Designing a minibinder for a Bacillota PPC domain-containing protein

Target sequence: MKQFTGEIGGRVIILRLDKGELMLESIKQTIKDLDIKNATLMCGYGTFSDAKMHMVTTTGEFPAGNIFPEWKDAPLELASMTGVIADGEPHIHMVISQGKETFAGHLEDGCAVCYVGEVVIYEHKNIELVRVPTDWGPEHLDVKE

Starting binder sequence: GKLMRNALVQMRLISAPLRKQKAEILAGSTLAELKNDADHVKLLEDKAKRDWRVSEKSATPEDRAEVARFFAQVKAQQALIAQKQAELQ

The predicted pose of the binder on its target:
């Protein structure tokens, strides 16, 4: 385990996405437009008509196996979205549902808002996060020197 | 330095399953399998691009050549998948 500390005290950014706007692409554009480096994706919710996510299918190997389920022209509730933006790079997971079935995974491009899409981002101060390669497996969250 | 060495390790770890995926594609894959393969290659490409971005300042000419060969392998794989998708549609 490794701990990193910063301060609450940057900007609060609230996104409203209209029908047809794309969730991850809009978050990436916001990061560029506002020069966001280090932030928490605090929450996201709404509805999608189209969605895509990925999730791991293995536990013992790296790179892990992955699948990339998609939904097209489907009534989807976005119940939860959370993540970390490190050095301007978003890493975001989400929970969606279709009727009584629930799905969770890593947010991909191609999630289109159906009725409502709202996101809250809290920008941090006094911390410079980055994800760095390791010699064995996934990138590690770390701090810039 | 250390980050550049780790980035190369990651690219080598990715190269092996890409070669295995290529062999499976050439032996025959369904459209569903090819779609998953394309998405997976993209995921790994994006990971490798991030690793390269954070490490490239310390790259030697030899490191840059290896990185270039790796990304050429990725582009060739994406082209192969696209070709096979087109053949099955």
């Amino acid at each position: 385990m490794k701990q990193f500390t910063g301060e609450i005290g940057g900007r609060v950014i609230i996104l409203r996405l209209d029908k047809g706007e794309l969730m991850l692409e809009s978050i990436k554009q916001t990061i560029k437009d506002l020069d966001i480096k280090n932030a928490t994706l605090m929450c996201g919710y709404g509805t999608f008509s189209d969605a895509k996510m990925h999730m791991v299918t293995t536990t013992g190997e790296f790179p892990a196996g992955n699948i990339f389920p998609e939904w097209k022209d489907a009534p989807l509730e976005l119940a939860s979205m959370t993540g970390v933006i490190a050095d301007g790079e978003p890493h975001i997971h989400m929970v969606i549902s279709q009727g009584k079935e629930t799905f969770a995974g890593h947010l991909e491009d191609g999630c289109a808002v159906c009725y409502v899409g709202e996101v809250v981002i809290y920008e941090h101060k006094n911390i410079e996060l980055v994800r760095v390669p390791t010699d064995w497996g996934p990138e590690h969250l770390d701090v810039k020197e | 330095g250390k980050l550049m060495r780790n980035a190369l390790v990651q690219m080598r770890l990715i190269s092996a399953p890409l070669r295995k995926q290529k062999a499976e594609i050439l032996a025959g894959s369904t459209l569903a399998e090819l779609k998953n393969d394309a998405d997976h290659v993209k995921l790994l490409e994006d990971k490798a691009k991030r690793d390269w971005r954070v490490s490239e300042k310390s790259a030697t000419p030899e490191d840059r050549a290896e990185v270039a060969r790796f990304f050429a392998q990725v582009k060739a794989q994406q082209a192969l998948i696209a070709q096979k998708q087109a053949e099955l549609q």

The binder has 89 residues and meets the target through its first two helices. Helix 1 lies along the target stretch from V132 to G137 and reaches the loop at P63. Helix 2 follows that loop from F62 to F68 and also meets the strands bearing the target's H54, K52, E70, E89 and E139. Every structure here is a model, and each swap's effect on binding is computed rather than measured. All swaps are in the binder, and each mutant is built on and compared with the running best.

Mutant 1. N6S and R50K are made together. N6 rests against target P133, T134 and D135 and hydrogen-bonds to the P133 backbone, while R50 touches target E89 and forms a salt bridge with E139. The pair is predicted to destabilize the complex and is dropped. S6 trades the backbone bond for one to D135, K50 pairs with E89 instead of E139, and binder K47 leaves target F62. Either swap could be responsible.

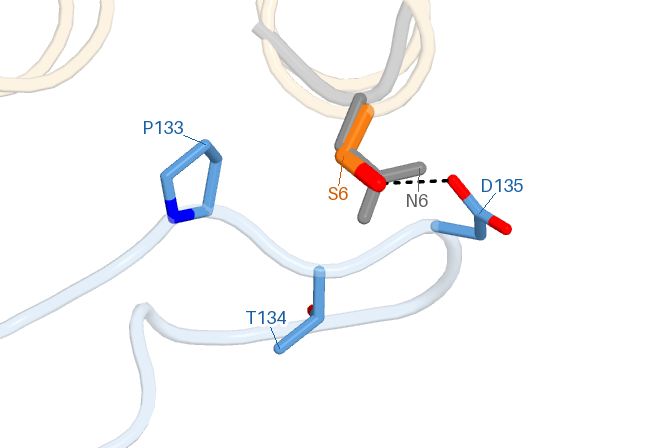
N6S beside target P133, T134 and D135, with the old side chain in gray, the new one in orange and target residues in blue. The close-ups each come from a single predicted structure, whose polar contacts are dashed; the text counts only contacts that most of the models share.

Mutant 2. D51S replaces a helix 2 aspartate that touches target P133 and sits near the like charge of E139. The swap is expected to enhance affinity, and this mutant becomes the running best. S51 keeps the P133 contact, probably while relieving repulsion from E139. Helix 1 also adjusts: binder Q10 and L13 gain contact with target F62, while V9 leaves target D135 and Q10 loses its bond to the T134 backbone.

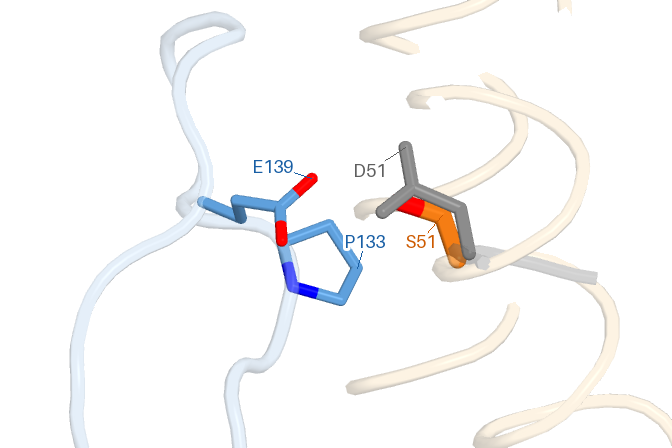
D51S with target P133 and E139.

Mutant 3. R53K alters a helix 2 residue that forms a salt bridge with target E89. Predicted affinity is about the same, so R53 stays. K53 finds no consistent partner, which suggests that this bridge adds little, as is common for ion pairs exposed to water.

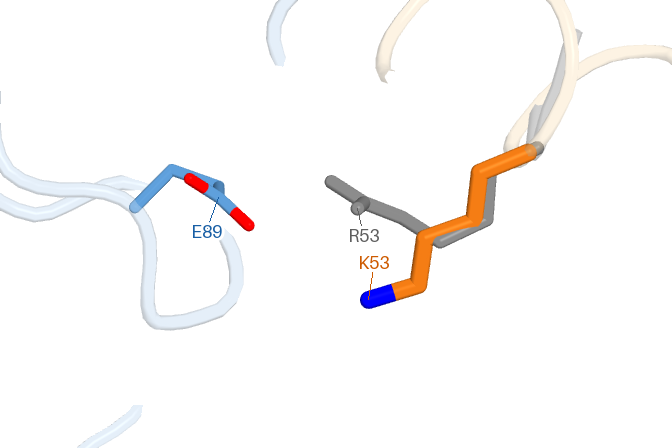
R53K with target E89.

Mutant 4. L3I and H40V change both helices. L3 touches target V132, while H40 hydrogen-bonds to the target's A64 backbone and lies against G65, N66 and F68. The modelled complex is about as stable as before, and neither swap is kept. I3 reaches P133 as well as V132, but V40 only grazes F68, and binder N36 loses its bond to the N66 backbone. Those loop contacts may be dispensable, or I3 may compensate.

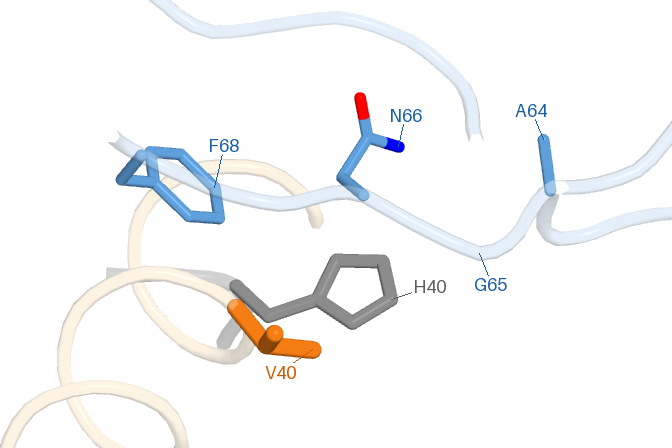
H40V with target A64, G65, N66 and F68.

Mutant 5. L3Y puts an aromatic ring where leucine meets target V132. No real change in affinity is expected, and L3 remains. Y3 touches the same valine and gains no partner, so extra bulk at this end of helix 1 seems tolerated but unrewarded.

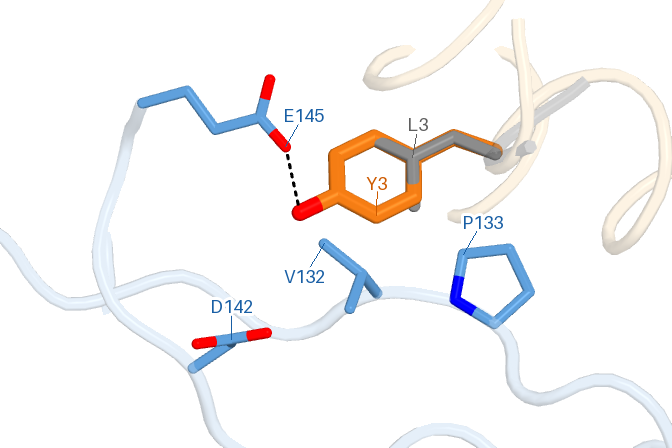
L3Y with target V132, P133, D142 and E145.

Mutant 6. S51F enlarges the serine that touches target P133. The swap is predicted to destabilize the complex severely and is discarded. F51 contacts both P133 and E139, while binder L13 loses target W136, I14 loses F62, and Q10 loses some contact with G137. A large nonpolar ring probably crowds the glutamate and disturbs the seating of helix 1. With the aspartate result, this points to a small, uncharged residue here.

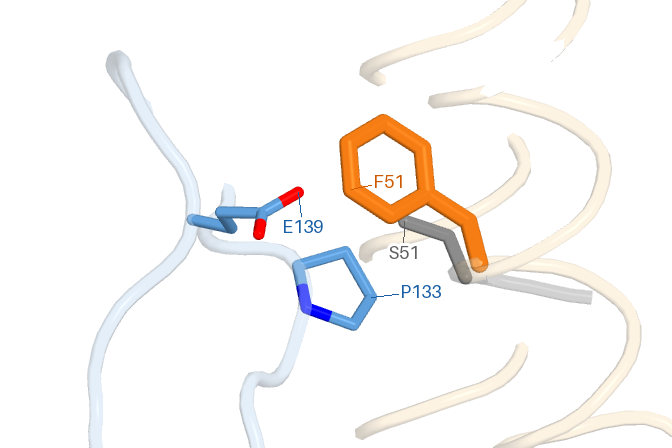
S51F with target P133 and E139.

Mutant 7. H40N shortens the histidine that bonds to the target's A64 backbone and touches G65, N66 and F68. Affinity is expected to hold roughly steady, and the running best stands. N40 retains only F68, and binder N36 again loses its bond to N66. Since this swap is made alone, it is clearer evidence that the histidine's hold on the loop is not essential.

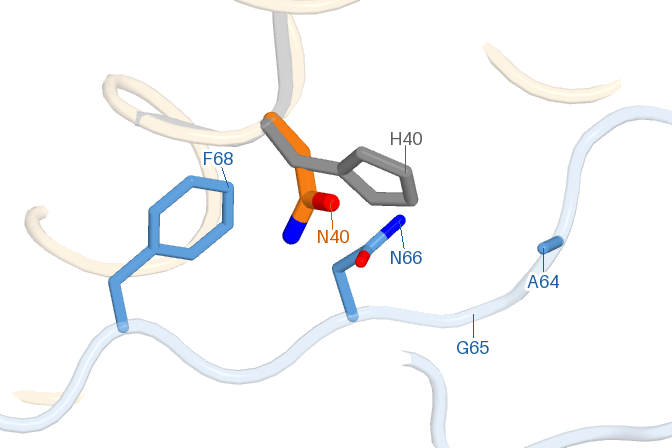
H40N with target A64, G65, N66 and F68.

Mutant 8. N6S and Q10R both fall in helix 1. N6 bonds to the target's P133 backbone and touches P133 through D135, while Q10 touches target F62 and bonds to the G137 backbone. Together they are expected to reduce affinity, so both are dropped. R10 keeps the glutamine's contacts and adds a salt bridge to E139, but S6 loses the backbone bond and D135, and binder K47 leaves F62. N6S is shared with mutant 1, making it the likelier cause, though it is never tested alone.

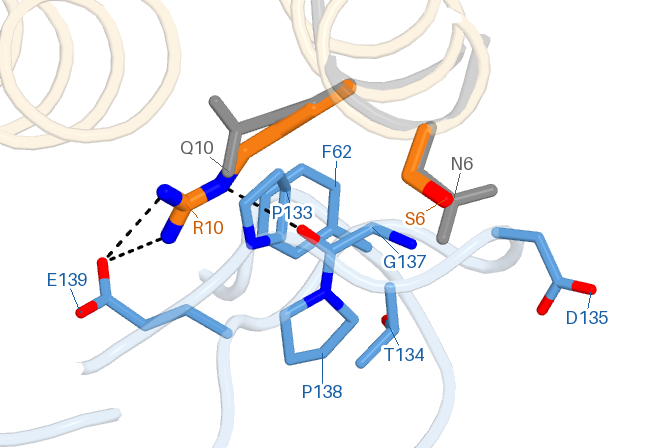
Q10R and N6S with target F62, the P133 to D135 stretch, G137 and E139.

Mutant 9. L13R brings a charge to a helix 1 position that touches target F62 and W136. The prediction is for essentially unchanged stability, and L13 stays. R13 contacts both rings, plausibly because the long hydrocarbon stem of arginine can stand in for leucine.

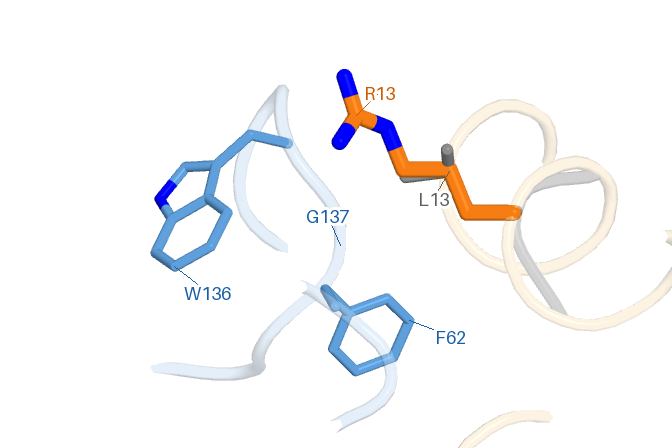
L13R with target F62, W136 and G137.

Mutant 10. L13F is combined with N36Q. L13 lies against target F62 and W136, and N36, in helix 2, bonds to the target's N66 backbone. Expected affinity hardly moves, and neither is adopted. F13 keeps both aromatic partners, and Q36 keeps the bond while reaching F68. Position 13 appears to accept varied side chains large enough to meet the rings.

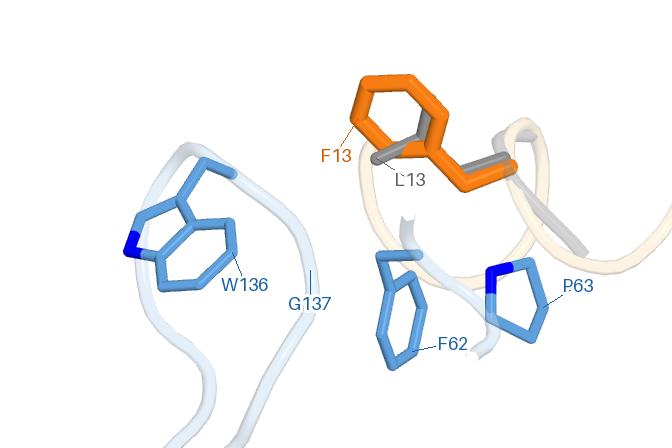
L13F with target F62, P63, W136 and G137.

Mutant 11. K35P and K47N replace two helix 2 lysines. K35 forms a salt bridge with target E70 near the like-charged K52, and K47 leans on target F62. A large destabilization is predicted, and the mutant is set aside. The model cannot place this binder reliably, so its contacts are unknown. Proline lacks a backbone NH and may distort the helix, but the two swaps cannot be separated.

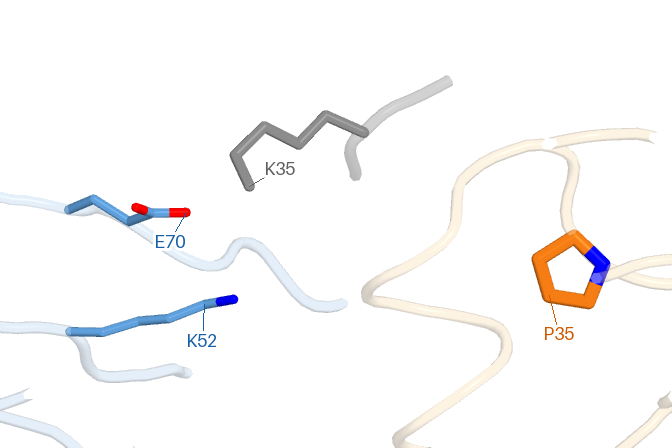
K35P, laid onto the earlier design's pose, with target K52 and E70.

Mutant 12. L44M and K47V alter the helix 2 residues that touch target P63 and F62, respectively. The complex is predicted to be about equally stable, leaving the running best in place. M44 keeps P63, whereas V47 leaves F62 and only brushes E139. Lysine seems unnecessary at position 47, at least alongside M44, which adds to the suspicion of proline in mutant 11.

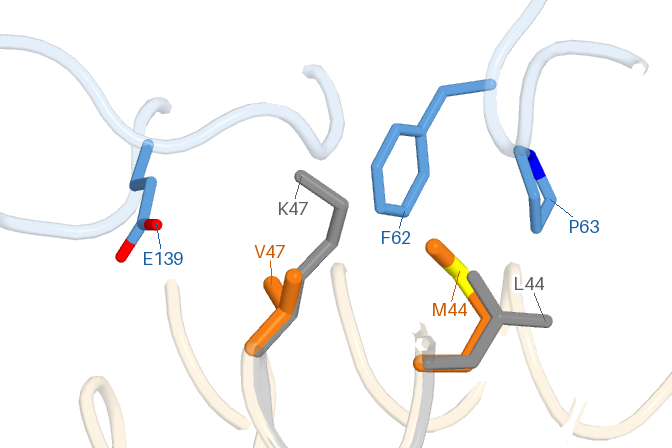
L44M and K47V with target F62, P63 and E139.

Mutant 13. I14L and H40F approach the same target loop from different helices. I14 touches F62, and H40 contacts A64, G65, N66 and F68. Predicted affinity stays level, and neither is carried forward. L14 adds P63, F40 lies against P63 and F68, and binder K47 gains a salt bridge to target E139. The hydrogen bonds from positions 36 and 40 disappear, so gains and losses may cancel.

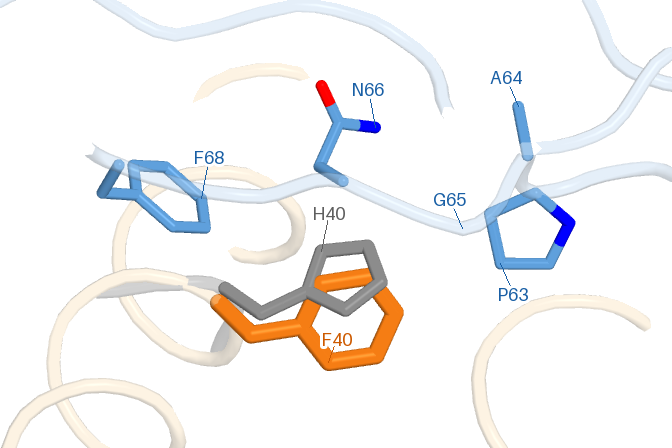
H40F with target P63, A64, G65, N66 and F68.

Mutant 14. R50S removes the arginine that touches target E89 and pairs with E139. This is expected to leave affinity much as it is, and R50 is retained. S50 has no lasting target contact, but binder K47 forms a salt bridge with E139 and Q10 hydrogen-bonds to it. These neighbors probably make up for the arginine.

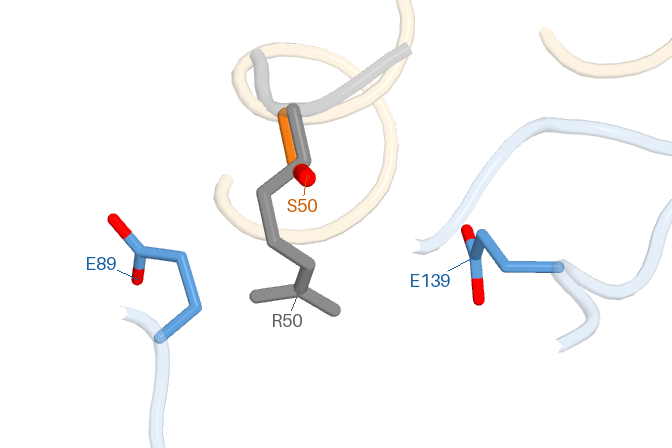
R50S with target E89 and E139.

Mutant 15. H40Q and V54L are both in helix 2. H40 bonds to the target's A64 backbone and touches G65, N66 and F68, while binder V54 touches target V132. No clear shift in stability is predicted, so the running best holds. Q40 preserves the A64 bond and F68 contact and adds a hydrogen bond to N66, and L54 extends to V130. The contacts do not explain why these additions bring no gain.

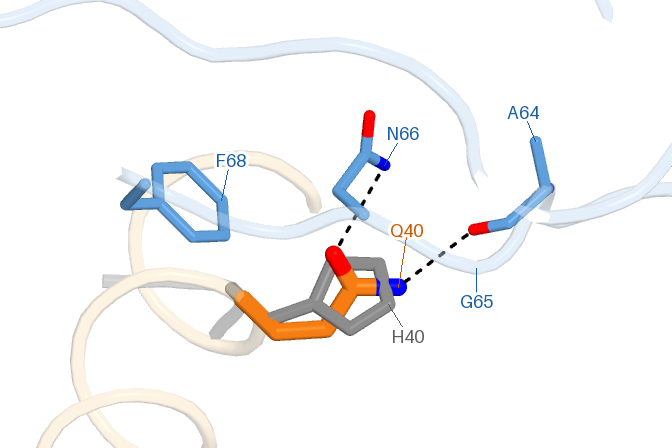
H40Q with target A64, G65, N66 and F68.

Mutant 16. P17Y is paired with H40Q. P17, in helix 1, touches target P63, and H40 lies along the same loop, bonded to the A64 backbone. The combination is predicted to stabilize the complex and becomes the running best. Y17 keeps P63 and Q40 bonds to A64 and N66, although binder L13 loses target W136 and V54 loses V132. Tyrosine may offer P63 a broader surface and give helix 1 a more regular backbone. Mutant 15 hints that Y17 drives the gain, but neither swap is isolated.

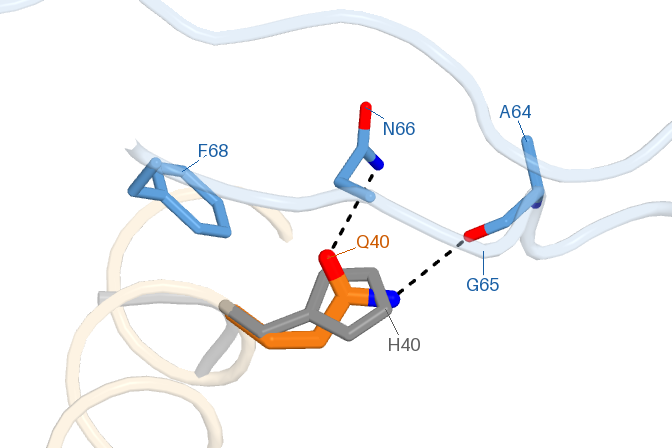
H40Q, in the mutant that also carries P17Y, with target A64, G65, N66 and F68.

The best design overall is mutant 16, carrying D51S, P17Y and H40Q. Its interface is modelled with confidence, and its predicted affinity is far higher than the starting binder's.

Final sequence: GKLMRNALVQMRLISAYLRKQKAEILAGSTLAELKNDADQVKLLEDKAKRSWRVSEKSATPEDRAEVARFFAQVKAQQALIAQKQAELQ

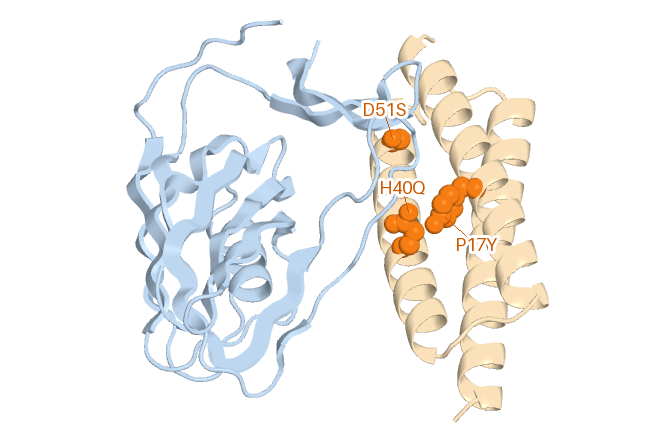
The final complex, with the target in pale blue, the binder in pale orange and side chains that differ from the start as orange spheres.

For this target, the predictions favor nonpolar cover over F62 and P63, supplied by binder L13, I14, Y17, L44 and the stem of K47, with L43 against target H54 and F68. They most clearly favor a small, neutral side chain at binder position 51, beside target P133 and E139. Binder N6 and Q10, whose amides bond to the target backbone, are worth keeping, as is Y17 together with Q40. The salt bridges from binder K35 and D39 to target E70 and K52 persist, though their value is untested in isolation. Binder positions 3, 13, 40, 50 and 53 tolerate substitution, and extra contacts alone do not reliably improve predicted binding. The predictions argue against an acidic or bulky residue at 51 and, less certainly, against serine at 6 and proline at 35.